Biochemist: The target is a SnoaL-like domain-containing protein from Thalassotalea: MLVAADINALFKRYLAGFIQQNLAEVASCYQTPCTLTTPEEMQYIVDDAQLECTLLEIFSQLSVANVAEIKVPYGSFDTINTELALVCLHWQFIDQNQQTFAEFCAFYHIELTAQGKAKIRHVISHDLSELKHLSTTINFDNI

The starting binder is a 70-residue minibinder: RRRYGFIRWLLKLIVMRAFRRFLKKFFGDGDDDEDEEIEKAFEEAIDKLLDGGDIEKLMEIYELFDELLQ

A model of the two together, with the target as the first chain:
């Protein structure tokens, strides 16, 4: 049964993995096959190898931009049923001059796997103007 | 329809944010319709660089605007 604690734990691990640039930790939050969608493109990721390549490229771009800090100032979710949730996060990437160089929102479709694990199946990234305040706030304490 | 992937979309966000700040600093807030046309023209140029995979040039453009905004 998918509960709020599962969502909080998943996204605390996900954010921690991005902060530490820990490929294995971030990849473990996904269930392949999965999708990454922007306003102009849907990218279908068929397996773990393809997911890892995609994540490595993301980390590489953050390094090129001289990222110093990765924040999620706000996150929220709705539990749709016992196996499905929708999550919305506000992402903020900050450089070594304390300037925000990227800021956007991302929606996450979360499924409970047959093994009882909460996993990301779909991500939709969009301009911050599309940010939503869903029913329950995510707690990122101690990250 | 262009295929950007998340990584290229993120780079576009970075460069476009720097350009908008540059426009605001040097041309002010007074003419929203002209700013919108200039931004669209710049965005089209950035899209062409993204299509060509010219990541180094995109970062050079960002660094130029970052310097100008200091």
């Amino acid at each position: 049964m998918l509960v709020a604690a599962d969502i909080n734990a998943l996204f605390k691990r996900y954010l921690a993995g991005f902060i530490q640039q820990n490929l294995a930790e971030v990849a473990s939050c996904y269930q392949t096959p999965c999708t990454l969608t922007t306003p102009e493109e849907m990218q279908y990721i068929v397996d773990d190898a393809q997911l890892e390549c995609t994540l490595l490229e993301i980390f590489s771009q953050l390094s090129v931009a001289n990222v110093a800090e990765i924040k999620v100032p706000y996150g929220s979710f709705d539990t749709i049923n016992t196996e499905l949730a929708l999550v919305c996060l506000h992402w903020q990437f900050i450089d070594q001059n304390q300037q925000t160089f990227a800021e956007f929102c991302a929606f996450y479709h979360i499924e409970l796997t047959a093994q009882g694990k909460a996993k990301i199946r779909h991500v939709i990234s969009h301009d911050l103007s599309e940010l939503k305040h869903l029913s329950t706030t995510i707690n990122f304490d101690n990250i | 329809r262009r295929r950007y992937g998340f990584i290229r979309w993120l780079l576009k966000l970075i460069v476009m944010r720097a350009f908008r700040r540059f426009l605001k600093k040097f041309f002010g807030d007074g003419d929203d319709d002209e700013d919108e046309e200039i931004e669209k023209a710049f965005e089209e140029a950035i899209d062409k660089l993204l299509d060509g995979g010219d990541i180094e040039k995109l970062m050079e453009i960002y660094e130029l605007f970052d310097e100008l905004l200091q």

Where is the site?

Structural biologist: It spans the target's helical stretch from C53 to A65, strands carrying L36, Q43, F101 to F104 and S125, and neighboring loops. All structures and outcomes here are predictions, and none rests on a binding measurement. Each trial edits the template, meaning the best design so far.

Biochemist: What does R17Q do in the binder's first helix?

Structural biologist: The starting design has no reliable pose, so R17 has no assignable contacts. The edit outperforms it in silico by a wide margin and becomes the template. Q17 hydrogen-bonds to the backbone of target E103. A shorter, neutral amide probably suits this strand better than arginine.

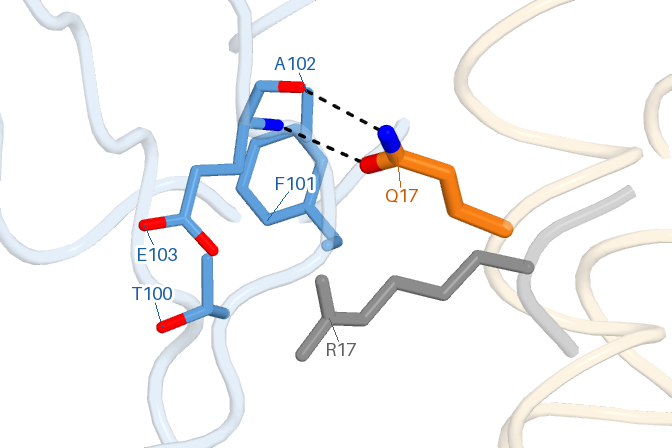
R17Q beside target T100 to E103, with the old side chain gray, the new one orange and target residues blue. These views use one predicted model apiece and draw its polar contacts as dashes; the text follows the consensus of the predictions, so the two can differ.

Biochemist: What about F6Y, L11I and I55W together?

Structural biologist: In the first helix, F6 lies against target L36, T38, I58 and S125, its backbone bonding to Q43, while L11 grazes Q61. I55, in the third helix, makes no lasting contact. The trio is predicted to strengthen binding and is kept. Y6 retains L36, I58 and the backbone bond, I11 and neighboring I7 settle against target Q61, and W55 stays off the target. Closer packing around Q61 may help, but no single edit can take the credit.

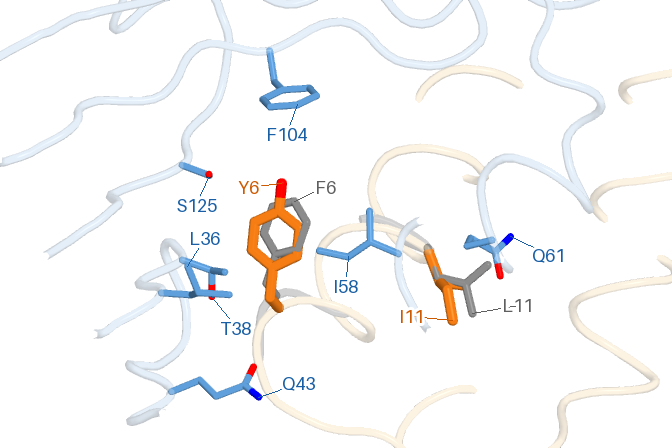
F6Y and L11I with target L36, Q43, I58, Q61 and S125.

Biochemist: And Y4D, in the loop before the first helix?

Structural biologist: Y4 only brushes target E41. The variant scores level with the template, which stays. D4 skims E41 and Q43, so neither side chain seems to contribute much here.

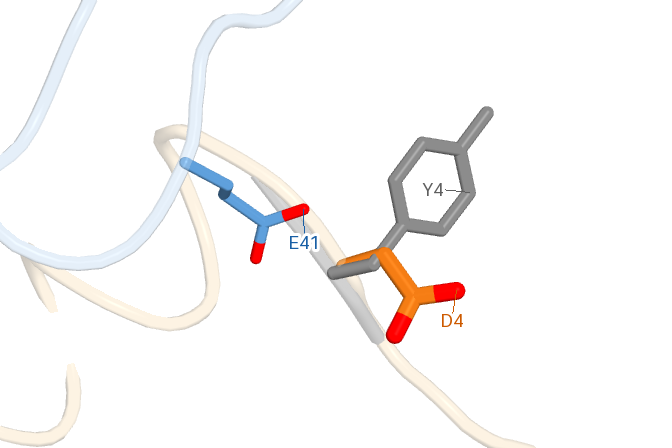
Y4D near target E41.

Biochemist: How does L13M fare?

Structural biologist: L13, in the first helix, rests on target F104. The edit is predicted to weaken binding sharply and is dropped. M13 reaches both A102 and F104, so the contacts don't explain the loss. Perhaps a longer side chain fits poorly against this strand.

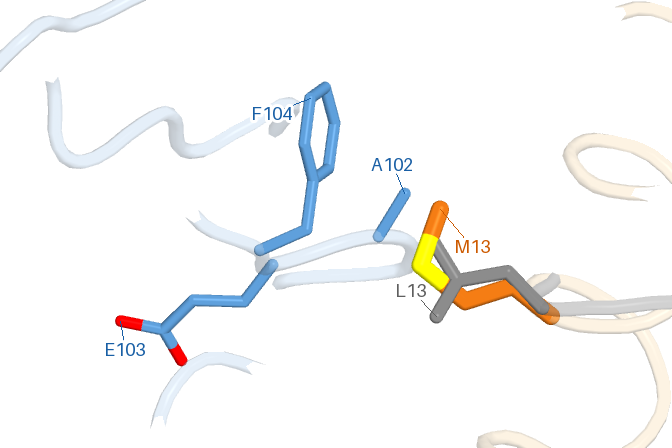
L13M with target A102, E103 and F104.

Biochemist: Then Y4M, I14F and Q17Y?

Structural biologist: Y4 grazes target E41, first-helix I14 leans on F101, and Q17 bonds to the E103 backbone. This set scores far below the template. M4 makes only glancing contact, F14 reaches target Q61, A65 and F93 among others, and Y17 keeps the backbone bond. However, binder R21 loses contact with target Q99 and T100. The added rings may displace the helix, though the edits can't be separated.

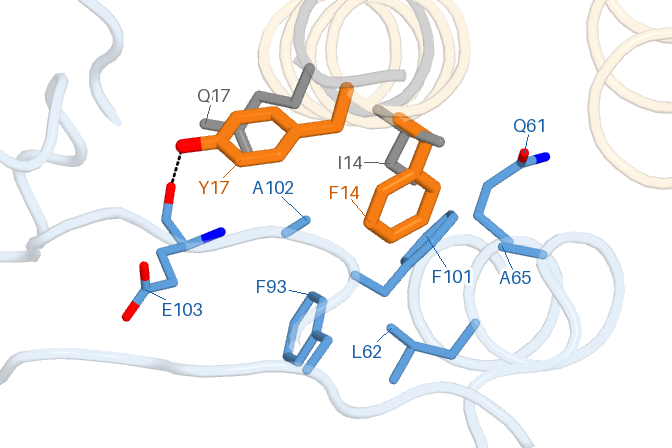
I14F and Q17Y with target Q61, A65, F93, F101 and E103.

Biochemist: What happens with Y4H, L13Y and Q70S?

Structural biologist: Y4 brushes target E41, L13 sits on F104, and Q70, the binder's terminal residue, hydrogen-bonds to N97. The combination underperforms badly in silico and is discarded. No reliable pose remains. Bulk at position 13 is a suspect, given methionine's result, but the other edits could contribute.

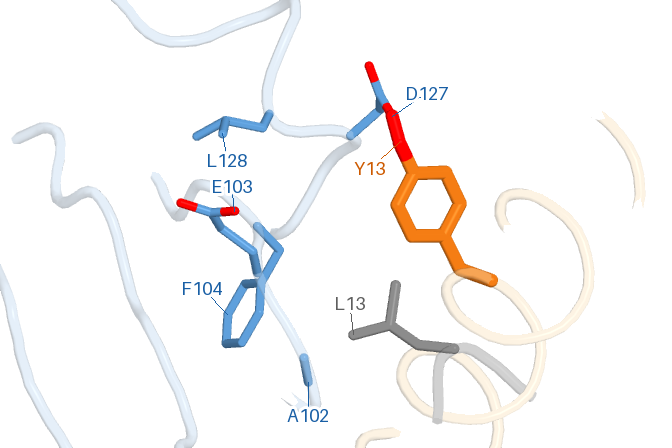
L13Y near target A102, E103 and F104.

Biochemist: What of G5P, where the first helix begins?

Structural biologist: G5 makes a backbone hydrogen bond to target E41. Proline scores above the template and is carried forward. P5 packs against E41 and Q43, and binder Y4 now lies against target Q43, C53 and T54. Proline lacks a backbone NH but often suits a helix's first turn, and its rigidity may position the preceding loop.

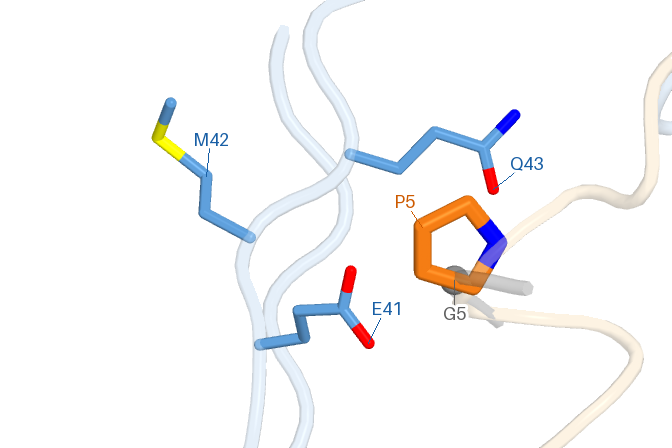
G5P with target E41, M42 and Q43.

Biochemist: And Q70N?

Structural biologist: Q70 now has only fleeting contact with target N97. Predicted binding is essentially unchanged, so the template stands. N70 sits closer against N97, but this terminal contact seems to matter little.

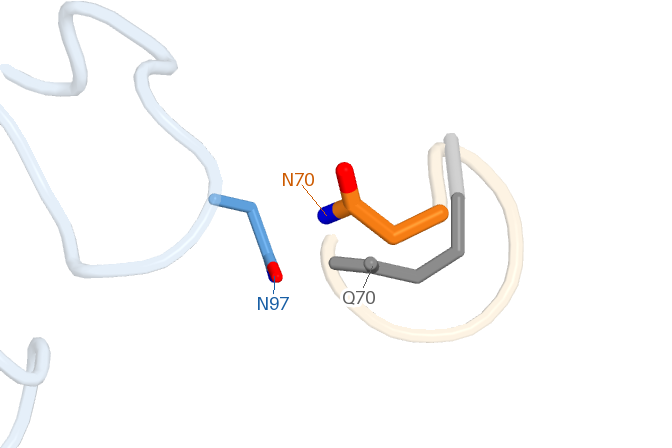
Q70N beside target N97.

Biochemist: Suppose Y4D, I7V and Q70N come together?

Structural biologist: Y4 covers target Q43, C53, T54 and E57, first-helix I7 meets E57, I58 and Q61, and Q70 grazes N97. The result ties with the template in silico and isn't adopted. D4 hydrogen-bonds to Q43 and T54 but approaches the likewise negative E57. V7 keeps only E57, N70 meets N97, and binder R3 gains a salt bridge to target E57. The polar gains may offset the lost packing.

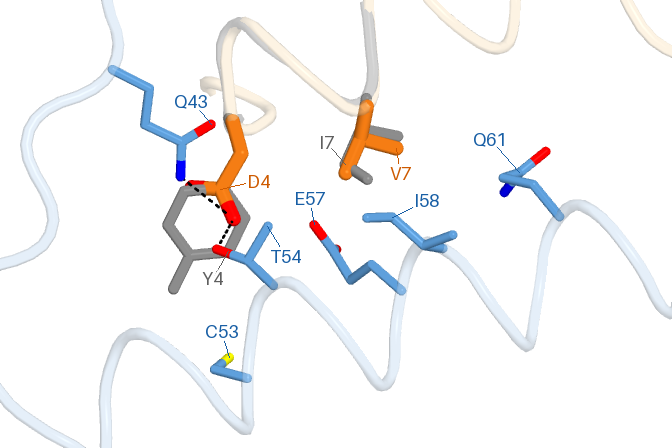
Y4D and I7V with target Q43, C53, T54, E57, I58 and Q61.

Biochemist: And Y4D alone, on this template?

Structural biologist: It removes that same ring from target Q43, C53, T54 and E57. The variant scores about even, and Y4 stays. D4 hydrogen-bonds to Q43, and binder R3 again pairs with target E57. This edge apparently accepts either aromatic packing or polar bonds.

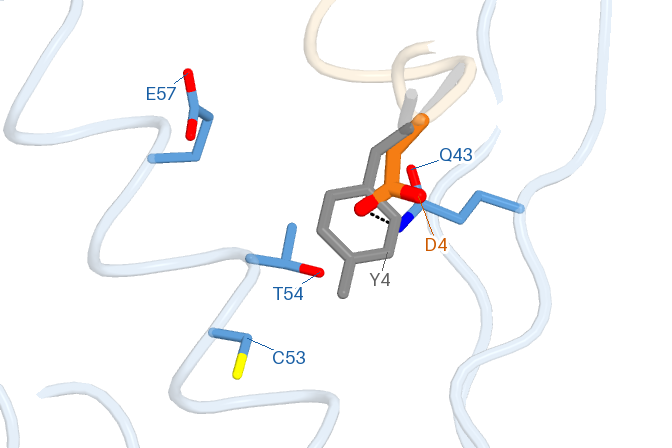
Y4D with target Q43, C53, T54 and E57.

Biochemist: How about I14F, Q17S and E63M?

Structural biologist: I14 touches target F101, Q17 bonds to the E103 backbone, and third-helix E63 skims V64. Together they underperform the template in silico and are left out. F14 again spreads toward Q61, A65 and F93, S17 meets A102 without the backbone bond, and M63 still only skims V64. Binder R21 loses its bonds to target Q99 and T100. Both F14 variants disturb R21, hinting at crowding, though serine's missing bond could also matter.

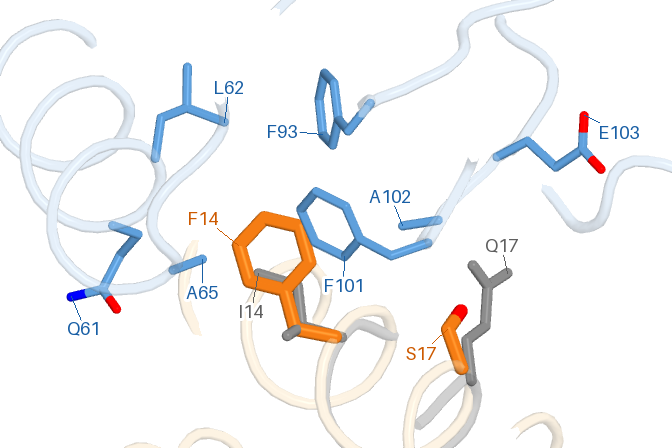
I14F and Q17S with target Q61, A65, F93 and F101 to E103.

Biochemist: What does L49I do in the second helix?

Structural biologist: L49 has no persistent target contact. The swap makes no real difference in silico and isn't kept. I49 also stays clear of the target, which probably explains the tie.

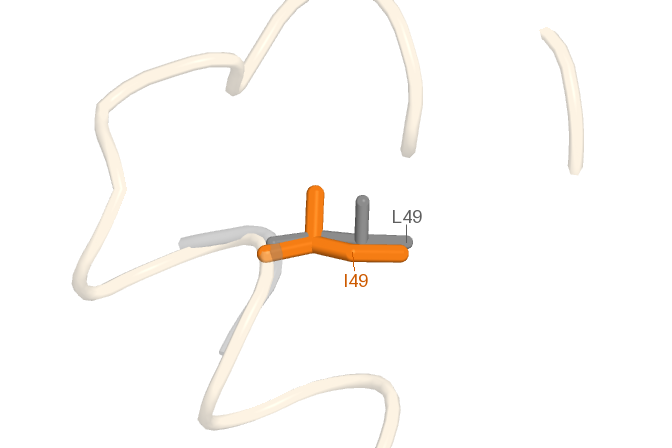
L49I, with no target residue near enough to draw.

Biochemist: And L13V?

Structural biologist: L13 rests on target F104. Valine scores on a par with it, so leucine remains. V13 touches A102 instead. This spot seems to tolerate a smaller side chain better than a longer one.

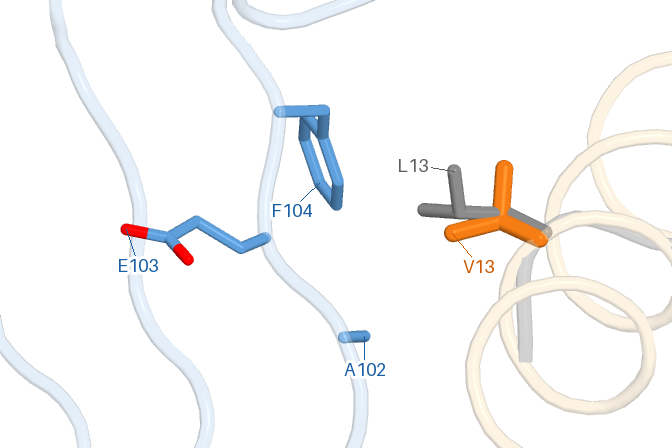
L13V with target A102, E103 and F104.

Biochemist: What about L69I, late in the third helix?

Structural biologist: L69 doesn't steadily touch the target. Predicted binding holds level, and the template is retained. I69 makes no lasting contact either, so its different branching likely goes unfelt.

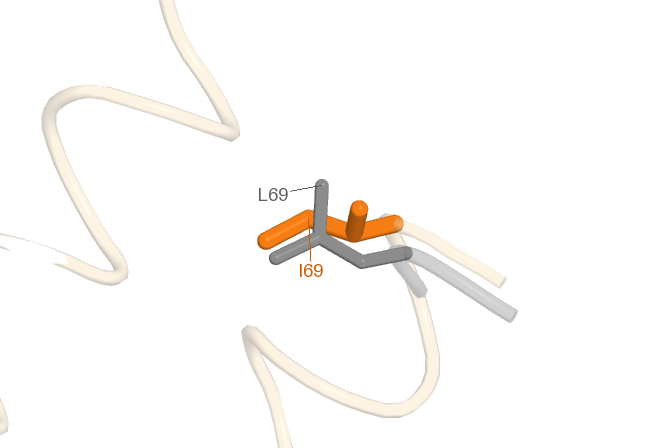
L69I, with no target residue close enough to show.

Biochemist: And K40E, reversing a charge in the second helix?

Structural biologist: Binder K40 has no regular partner on the target. The edit scores much like the template and is set aside. The glutamate finds no partner either, presumably being too distant for its charge to count.

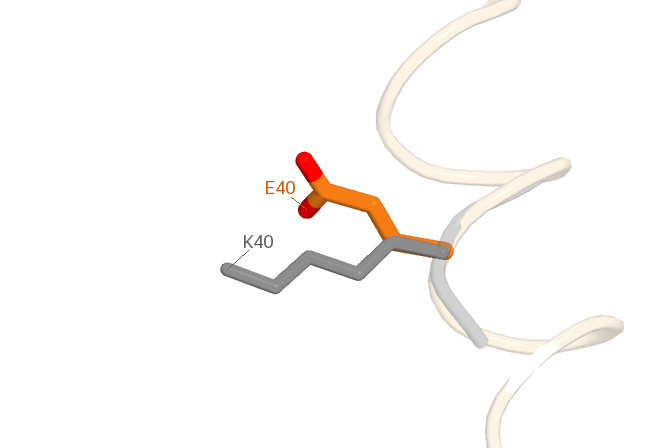
K40E, with no target residue in drawing range.

Biochemist: What do L10P, I14A and Q70L do?

Structural biologist: L10, inside the first helix, packs against target I58, I14 against F101, and Q70 brushes N97. The set is predicted to weaken binding greatly and is rejected. The model finds no dependable pose. A mid-helix proline probably disrupts the main binding helix while alanine removes packing, though neither is isolated.

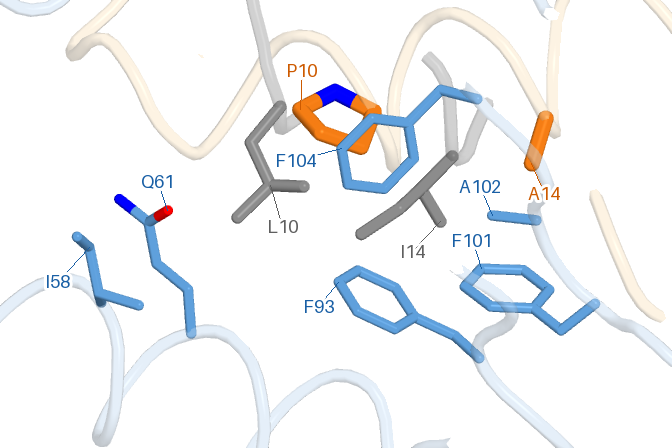
L10P and I14A with target I58, Q61, F93, F101, A102 and F104.

Biochemist: Which design is best overall?

Structural biologist: The one carrying G5P, F6Y, L11I, R17Q and I55W, which scores far above the start and has a confidently predicted interface: RRRYPYIRWLIKLIVMQAFRRFLKKFFGDGDDDEDEEIEKAFEEAIDKLLDGGDWEKLMEIYELFDELLQ

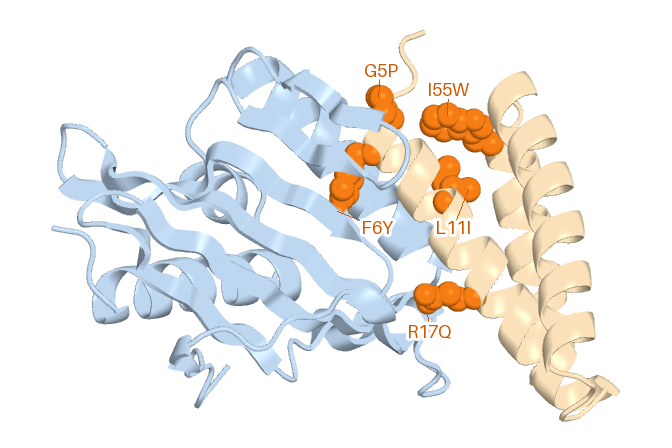
The final complex, with the target pale blue, the binder pale orange and side chains changed from the start as orange spheres.

Biochemist: So what does this target want from a binder?

Structural biologist: The predictions favor an intact first helix, starting with a rigid P5 against target E41 and Q43. Aromatic Y6 and W9 cover target T38 and S125, with Y6 now hydrogen-bonding to S125. Aliphatic I7, L10 and I11 meet the target helix around I58 and Q61, while modestly sized L13 and I14 rest on F104 and F101.

Polar contacts flank this core. Binder Q17 offers a neutral amide to the target's E103 backbone, R21 bonds to Q99 and T100, and R8 and K12 form salt bridges with target E40. The binder's third helix adds M59 against target V64 and Y62 against A65 and F101. Binder positions 4, 40, 49, 69 and 70 tolerate the single edits tried.

The predictions argue against arginine at 17 and methionine at 13. Less certainly, because those edits come in groups, they disfavor rings at 13, 14 or 17, serine at 17, alanine at 14 and proline within the helix. Touching more target residues does not by itself improve predicted binding.